# Antibody Fv variants against a DUF4160 domain-containing protein

## The starting interface

The starting design was an antibody Fv of 239 residues, directed against a DUF4160 domain-containing protein. All structures and binding outcomes described here came from computational prediction, and none was measured.

Target sequence: MPRISEFYGIAVYIYYRDHNPPYFHAIYGDSEAVIDIRSGAILEGSLPRRAGKLVAEWRELHRDELLADWALAESQQPLLPIEPLD

Starting design: VH: QVQLVQSGAEVKKPGSSVKVSCKASGGSISDHTIGWVRQAPGQGLEWVGSVYAKYGIINYARKFQGRVTITADKSSNIAYMELTSLRFEDTAVYYCARKDPYDSEDYVPGQGYGFAVWGQGTTVTVSS VL: QSALTQPPSASGSPGQSVTISCTGTYNDFGRSNSLSWYQQHAGKVPKLMIFEGSKRPSGVPDRFSGSKSGNTASLTVSGLQAEDEADYYCSSRALIFSGWVFGGGTKLTVL

Residues are numbered sequentially along each chain. Antibody residues are marked heavy or light, and unmarked residues belong to the target.

Heavy CDR-H3 lay along the target from L43 to R49, a stretch running from a loop through a strand into a helix, and made many of its hydrogen bonds through backbone atoms. Heavy CDR-H2 covered loop residues N20, A41 and L43. Heavy K99 and light R93 formed salt bridges with E44, while other light residues reached R17, D30, E32 and S46. Each variant was built on the best design so far, called the baseline, and compared with it.

## CDR-H2 and the light-chain loops

Heavy Y55→L, heavy D106→G and light N33→L together were expected to weaken the complex greatly. In the baseline, heavy Y55 rested against A41 and L43, heavy D106 shared a backbone hydrogen bond with R49, and light N33 bonded to the D30 backbone. The variant could not be placed reliably on the target, so its contacts offered no explanation, and it was dropped.

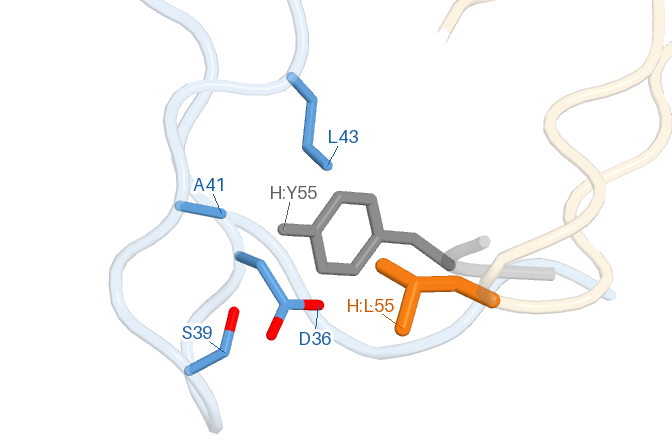
Heavy Y55→L near D36, S39, A41 and L43, overlaid on the earlier pose, with the old side chain gray, the new one orange and target residues blue. Dashes in these pictures mark polar contacts in a single prediction; the discussion ignores those that don't recur across predictions.

Scoring light G30→R, F97→I and S98→I suggested better binding. Light position 30 had no stable contact before or after. In CDR-L3, light I97 lay against R17, which the phenylalanine had only grazed, and light I98 met Y23 and V34, whereas the serine had faced R17. Light R93 switched its salt bridge from E44 to E32, and heavy Y113 lost its packing with E44 and G45. Added nonpolar contact may have helped, although no mutation was isolated. All three entered the baseline.

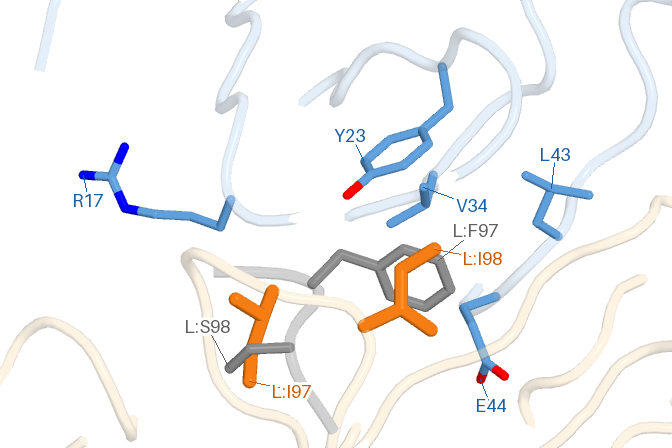
Light S98→I and F97→I near R17, Y23, V34, L43 and E44, with the old binder overlaid on the new pose.

## CDR-H3 and the surrounding loops

In this binder, heavy Y102→Q with light R30→Y was predicted to reduce binding sharply. Heavy Y102 had only brushed S46, and light R30 had no lasting partner. No dependable pose emerged, and such sparse contacts did not explain the loss. Neither mutation was kept.

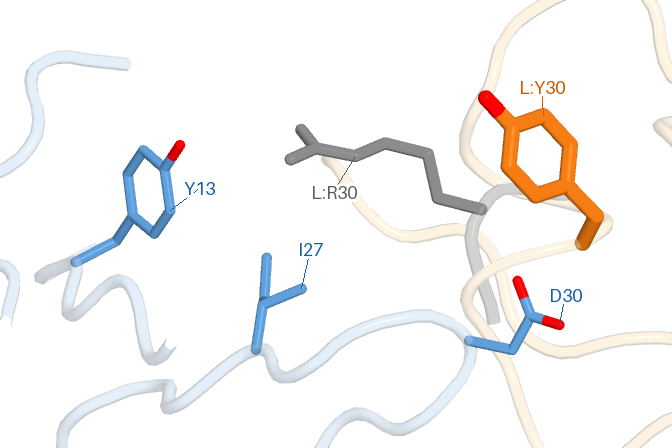
Light R30→Y near Y13, I27 and D30.

Heavy Y55→N with heavy Y102→P was expected to give a much weaker complex. Again the binder could not be placed with confidence. Asparagine offers little nonpolar surface to replace the ring against A41 and L43, and proline could have distorted CDR-H3. Either might have been responsible, and the baseline stood.

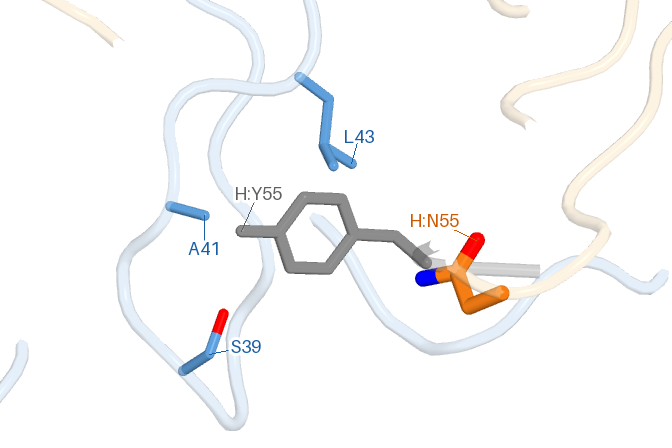
Heavy Y55→N near S39, A41 and L43, overlaid on the earlier pose.

Scoring heavy P109→T alone suggested improved binding. The proline had been at the margin of I42 and R49, whereas the threonine sat against S46. Neighboring heavy G110 gained a backbone hydrogen bond with G45, although heavy D103 lost its salt bridge to R49. Removing the proline ring probably let the loop follow the target backbone more closely. The mutation was carried forward.

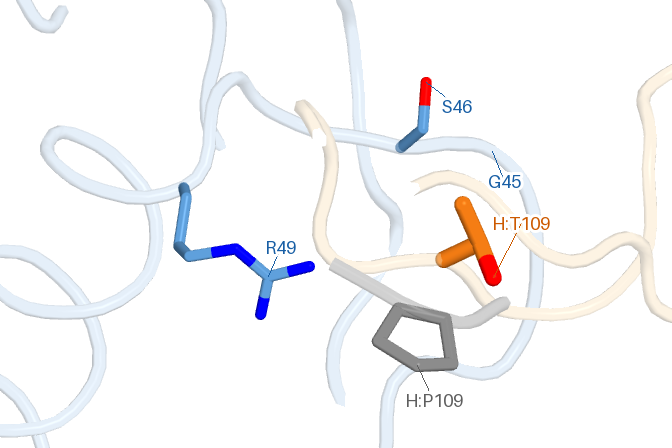
Heavy P109→T near G45, S46 and R49.

Heavy G56→P, heavy I57→A and light N33→I were predicted to reduce binding severely. Heavy I57 had contacted N20 and L43, while heavy G56 had skimmed N20 and P21, and light N33 had skimmed D30. The variant had no reliable pose and was discarded. Stiffening CDR-H2 while trimming its nonpolar surface was one possible cause.

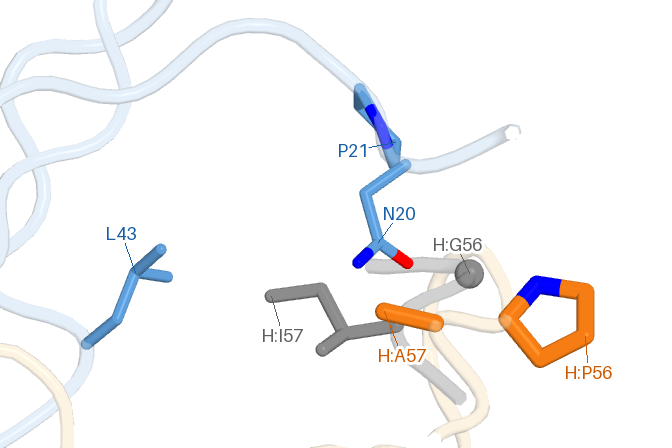
Heavy I57→A and G56→P near N20, P21 and L43, overlaid on the earlier pose.

Heavy G110→H with light I98→V was expected to weaken the complex substantially. The histidine lost the glycine's backbone bond to G45 and only grazed I42 and G45. Heavy T109 picked up a bond to the G45 backbone, but heavy V108 lost its packing with L47. Light position 98 gave up a slight contact with Y23. A bulky side chain may have fitted poorly where the backbones approached, and the pair was not retained.

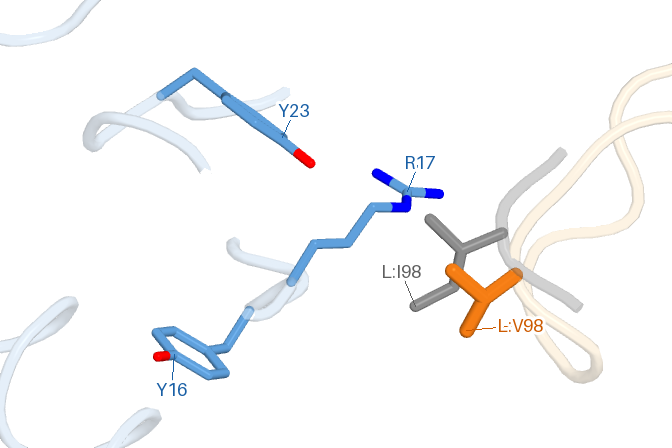
Light I98→V near Y16, R17 and Y23.

Scoring heavy Y55→V with light S32→R suggested poorer binding. The valine still reached L43 but not A41, and the arginine lost the serine's faint contact with D30 without finding a partner. New contacts from heavy I57 to P21 and from heavy Y113 to the G45 backbone apparently did not compensate. The baseline was unchanged.

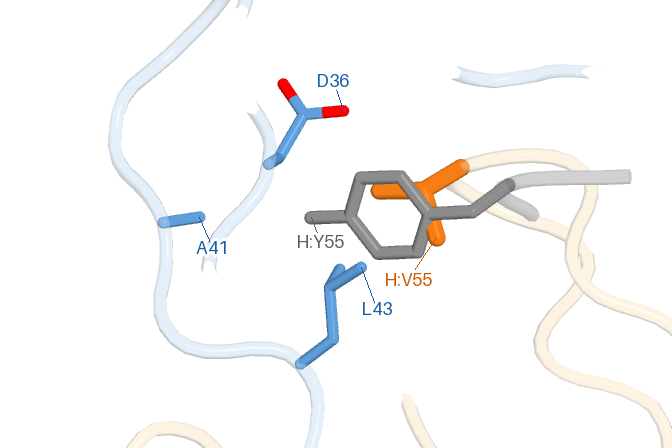
Heavy Y55→V near D36, A41 and L43.

In this binder, heavy Q111→D with light K55→R was predicted to boost binding. The glutamine had hydrogen-bonded to the L43 backbone, whereas the aspartate paired its own backbone with both L43 and G45. Light position 55 held no stable contact in either form. Closer backbone pairing was the likelier explanation, although the mutations were not separated and no direct role for the acidic group was evident. Both joined the baseline.

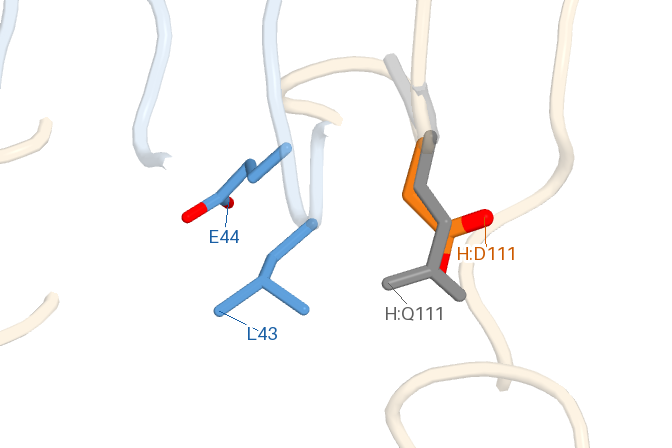
Heavy Q111→D near L43 and E44.

## The acidic patch and the L43 surface

Light R93→A with light I96→G was expected to weaken the complex. In this baseline, light R93 formed salt bridges with both E32 and E44, and light I96 lay against Y15. The alanine made no lasting contact, the glycine only brushed E44, and light I97 left R17. Removing a positive charge from between two carboxylates plausibly contributed, as could the lost nonpolar contact. The variant was set aside.

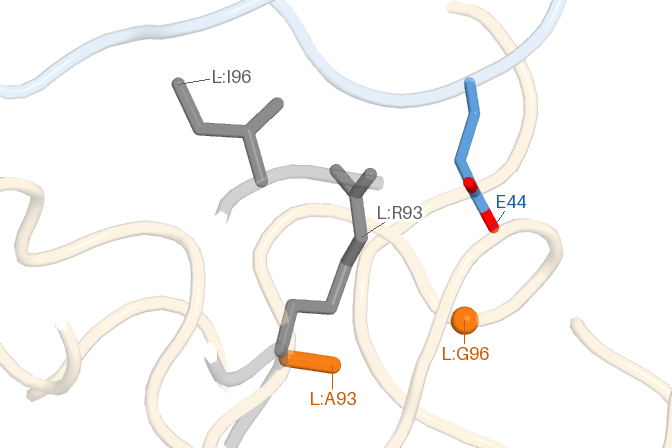
Light I96→G and R93→A near E44, with the old binder overlaid on the new pose.

Scoring light S32→P together with the same light R93→A and I96→G suggested poorer binding. The proline traded the serine's hydrogen bond to E32 for packing against I27 and E32. The light R93 salt bridges, the Y15 contact and the light I97 contact with R17 were again absent. Heavy N59 gained a hydrogen bond to R17, but the baseline remained ahead.

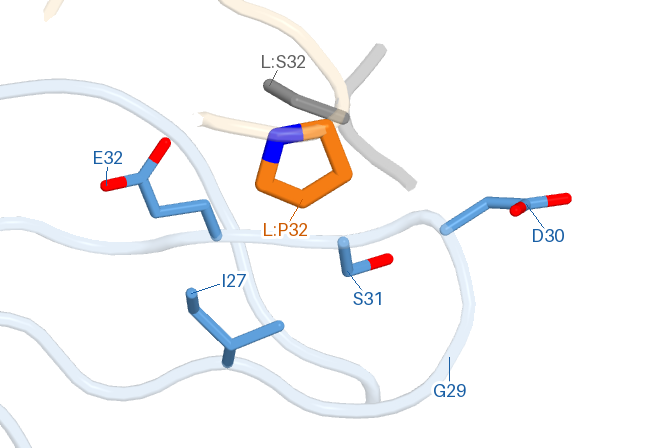
Light S32→P near I27, G29, D30, S31 and E32.

Heavy Y52→L, light S32→P and light L95→E were predicted to reduce binding. The leucine met L43 more fully than the tyrosine had, and the glutamate came just within reach of Y15 and R17, where light L95 had made no stable contact. Light I97 moved from R17 to V34. The proline lay against D30 and E32, again without the hydrogen bond. None of the three was kept.

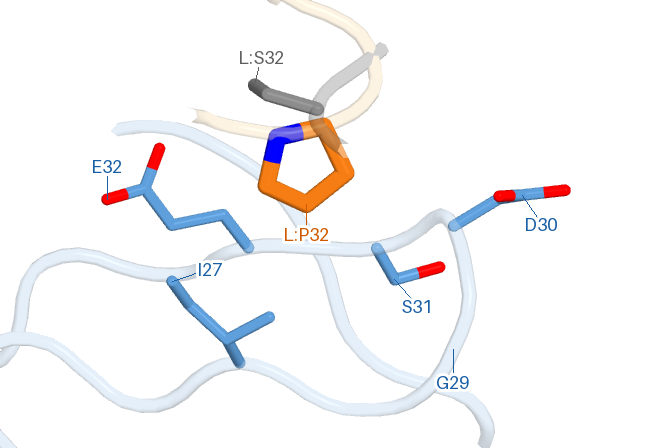
Light S32→P beside I27, G29, D30, S31 and E32.

Light S32→P on its own was expected to weaken the complex. The proline touched D30 but had no hydroxyl to offer E32, and light I97 again lost R17. Proline was therefore unfavorable even without other mutations, probably because this acidic edge suited a hydrogen-bond donor. The serine stayed.

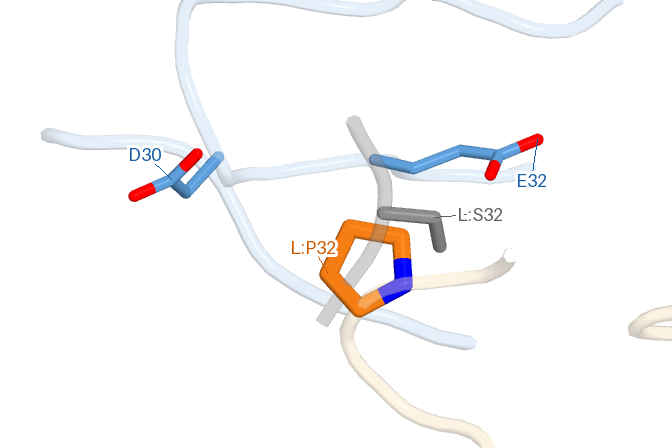
Light S32→P near D30 and E32.

Scoring heavy Y55→L alone suggested far poorer binding. The leucine kept L43 but exchanged A41 for D36, placing a nonpolar group beside a carboxylate. Light I97 also lost R17, though that happened with mutations at many sites. Together with the valine and asparagine variants, this implied that smaller side chains could not replace the tyrosine across A41 and L43. It was retained.

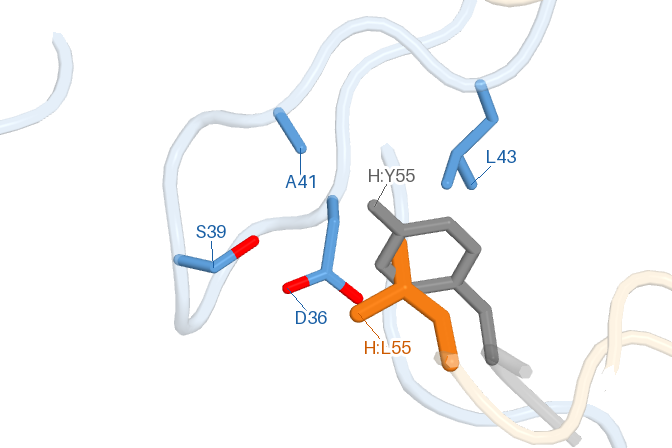
Heavy Y55→L near D36, S39, A41 and L43.

## Contacts along the E44 to R49 segment

In this binder, heavy E105→V, Y107→T and D111→N were predicted to reduce binding greatly. The valine preserved the backbone bond to R49. Heavy Y107 had covered S46, L47 and P48 and bonded to R49, but the threonine only skimmed L47 to R49. The asparagine bonded to E44 and the L43 backbone in place of the backbone pairing with L43 and G45, and light W100 gained contact with E44. Lost ring coverage and looser pairing could both have contributed, and the variant was dropped.

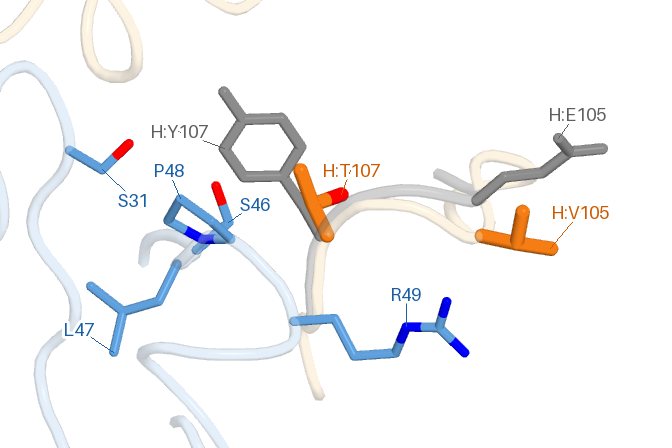
Heavy Y107→T and E105→V near S31, S46, L47, P48 and R49.

Heavy I58→E with heavy Y113→K was expected to weaken the complex markedly. Heavy position 58 lost its backbone bond to N20, and light I97 lost R17. Heavy Y113 had rested on E44 and G45, whereas the lysine found no stable partner despite its complementary charge. Heavy T109 gained a bond to the G45 backbone, but neither mutation was adopted.

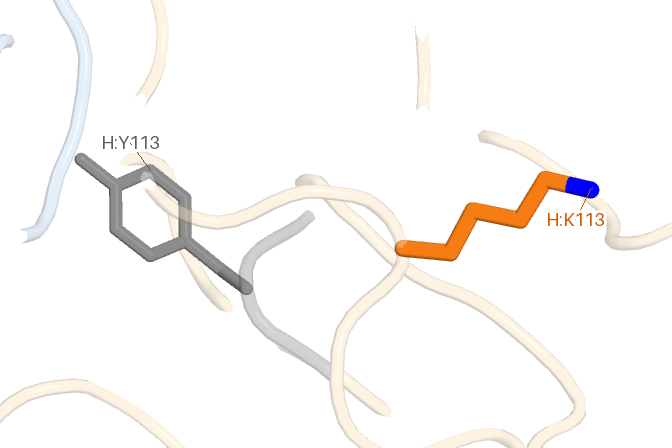
Heavy Y113→K, with the old binder overlaid on the new pose and no target residue near enough to be drawn.

Scoring light N33→F with light I98→S suggested much poorer binding. The asparagine had contacted D30 and bonded to its backbone, whereas the phenylalanine lay against E32, E44 and G45 in a shifted pose. Light position 98 went from no stable contact to grazing H19 and N20, and light I97 lost R17. A large nonpolar ring may have suited this acidic area poorly. The baseline stood.

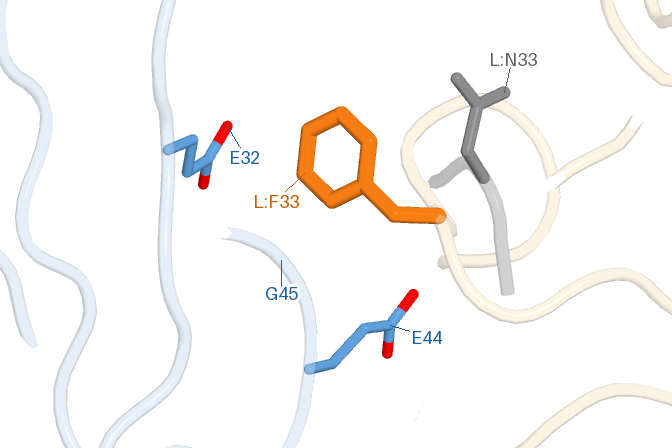
Light N33→F near E32, E44 and G45, with the old binder overlaid on the new pose.

Heavy V108→P alone was predicted to reduce binding drastically. The valine had nestled among I42, L47 and R49 and shared a backbone hydrogen bond with L47. The variant could not be placed reliably and was not kept. Proline lacks an amide hydrogen and restricts the backbone, so it probably disrupted this pairing.

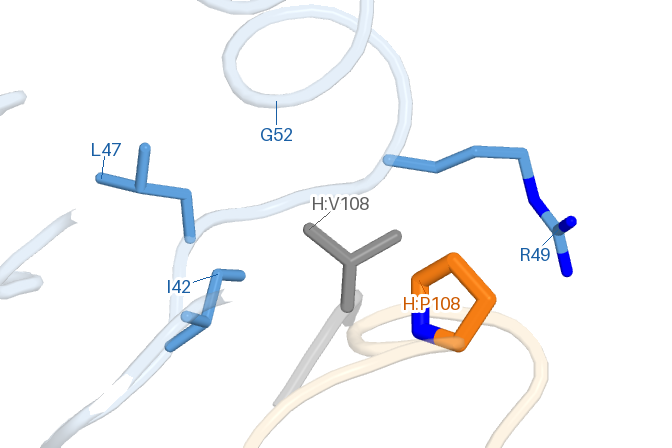
Heavy V108→P near I42, L47, R49 and G52.

## The resulting design

The best design carried heavy P109→T and Q111→D with light G30→R, K55→R, F97→I and S98→I. It was predicted to bind far better than the starting design, and its interface was modelled with moderate confidence.

Final design: VH: QVQLVQSGAEVKKPGSSVKVSCKASGGSISDHTIGWVRQAPGQGLEWVGSVYAKYGIINYARKFQGRVTITADKSSNIAYMELTSLRFEDTAVYYCARKDPYDSEDYVTGDGYGFAVWGQGTTVTVSS VL: QSALTQPPSASGSPGQSVTISCTGTYNDFRRSNSLSWYQQHAGKVPKLMIFEGSRRPSGVPDRFSGSKSGNTASLTVSGLQAEDEADYYCSSRALIIIGWVFGGGTKLTVL

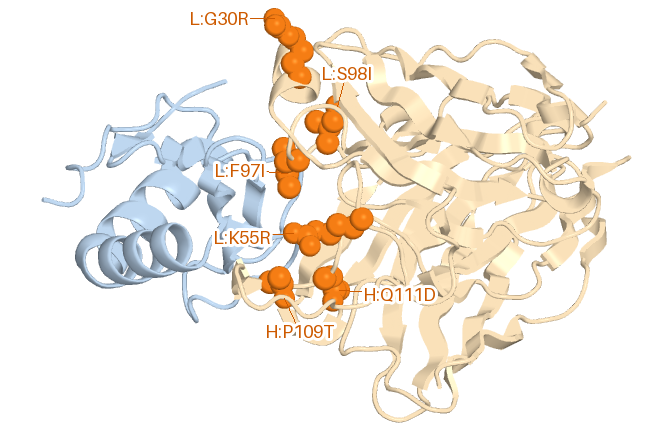
The whole final complex, with the target pale blue, the binder pale orange and side chains that differ from the start shown as orange spheres.

## What the target favored

The predictions favored a CDR-H3 that followed the target backbone from L43 to R49. Valine at heavy 108 and threonine in place of proline at heavy 109 had support from single mutations. Glycine at heavy 110, aspartate at heavy 111 and tyrosines at heavy 107 and 113 also appeared suitable, on evidence from combined mutations. In CDR-H2, the predictions favored tyrosine at heavy 55 over A41 and L43, with heavy I57 alongside against N20 and L43.

The acidic D30, E32 and E44 were best matched in the models by small hydrogen-bond donors at light 32 and 33 and by positive charges at light 93 and heavy 99, the last untested. Isoleucines at light 96 and 97 supplied packing against Y15 and R17. The predictions argued against proline at heavy 108 or light 32 and against shrinking heavy Y55. Less directly, they also disfavored removing the other interface tyrosines, adding bulk at heavy 110, and placing nonpolar side chains at light 33.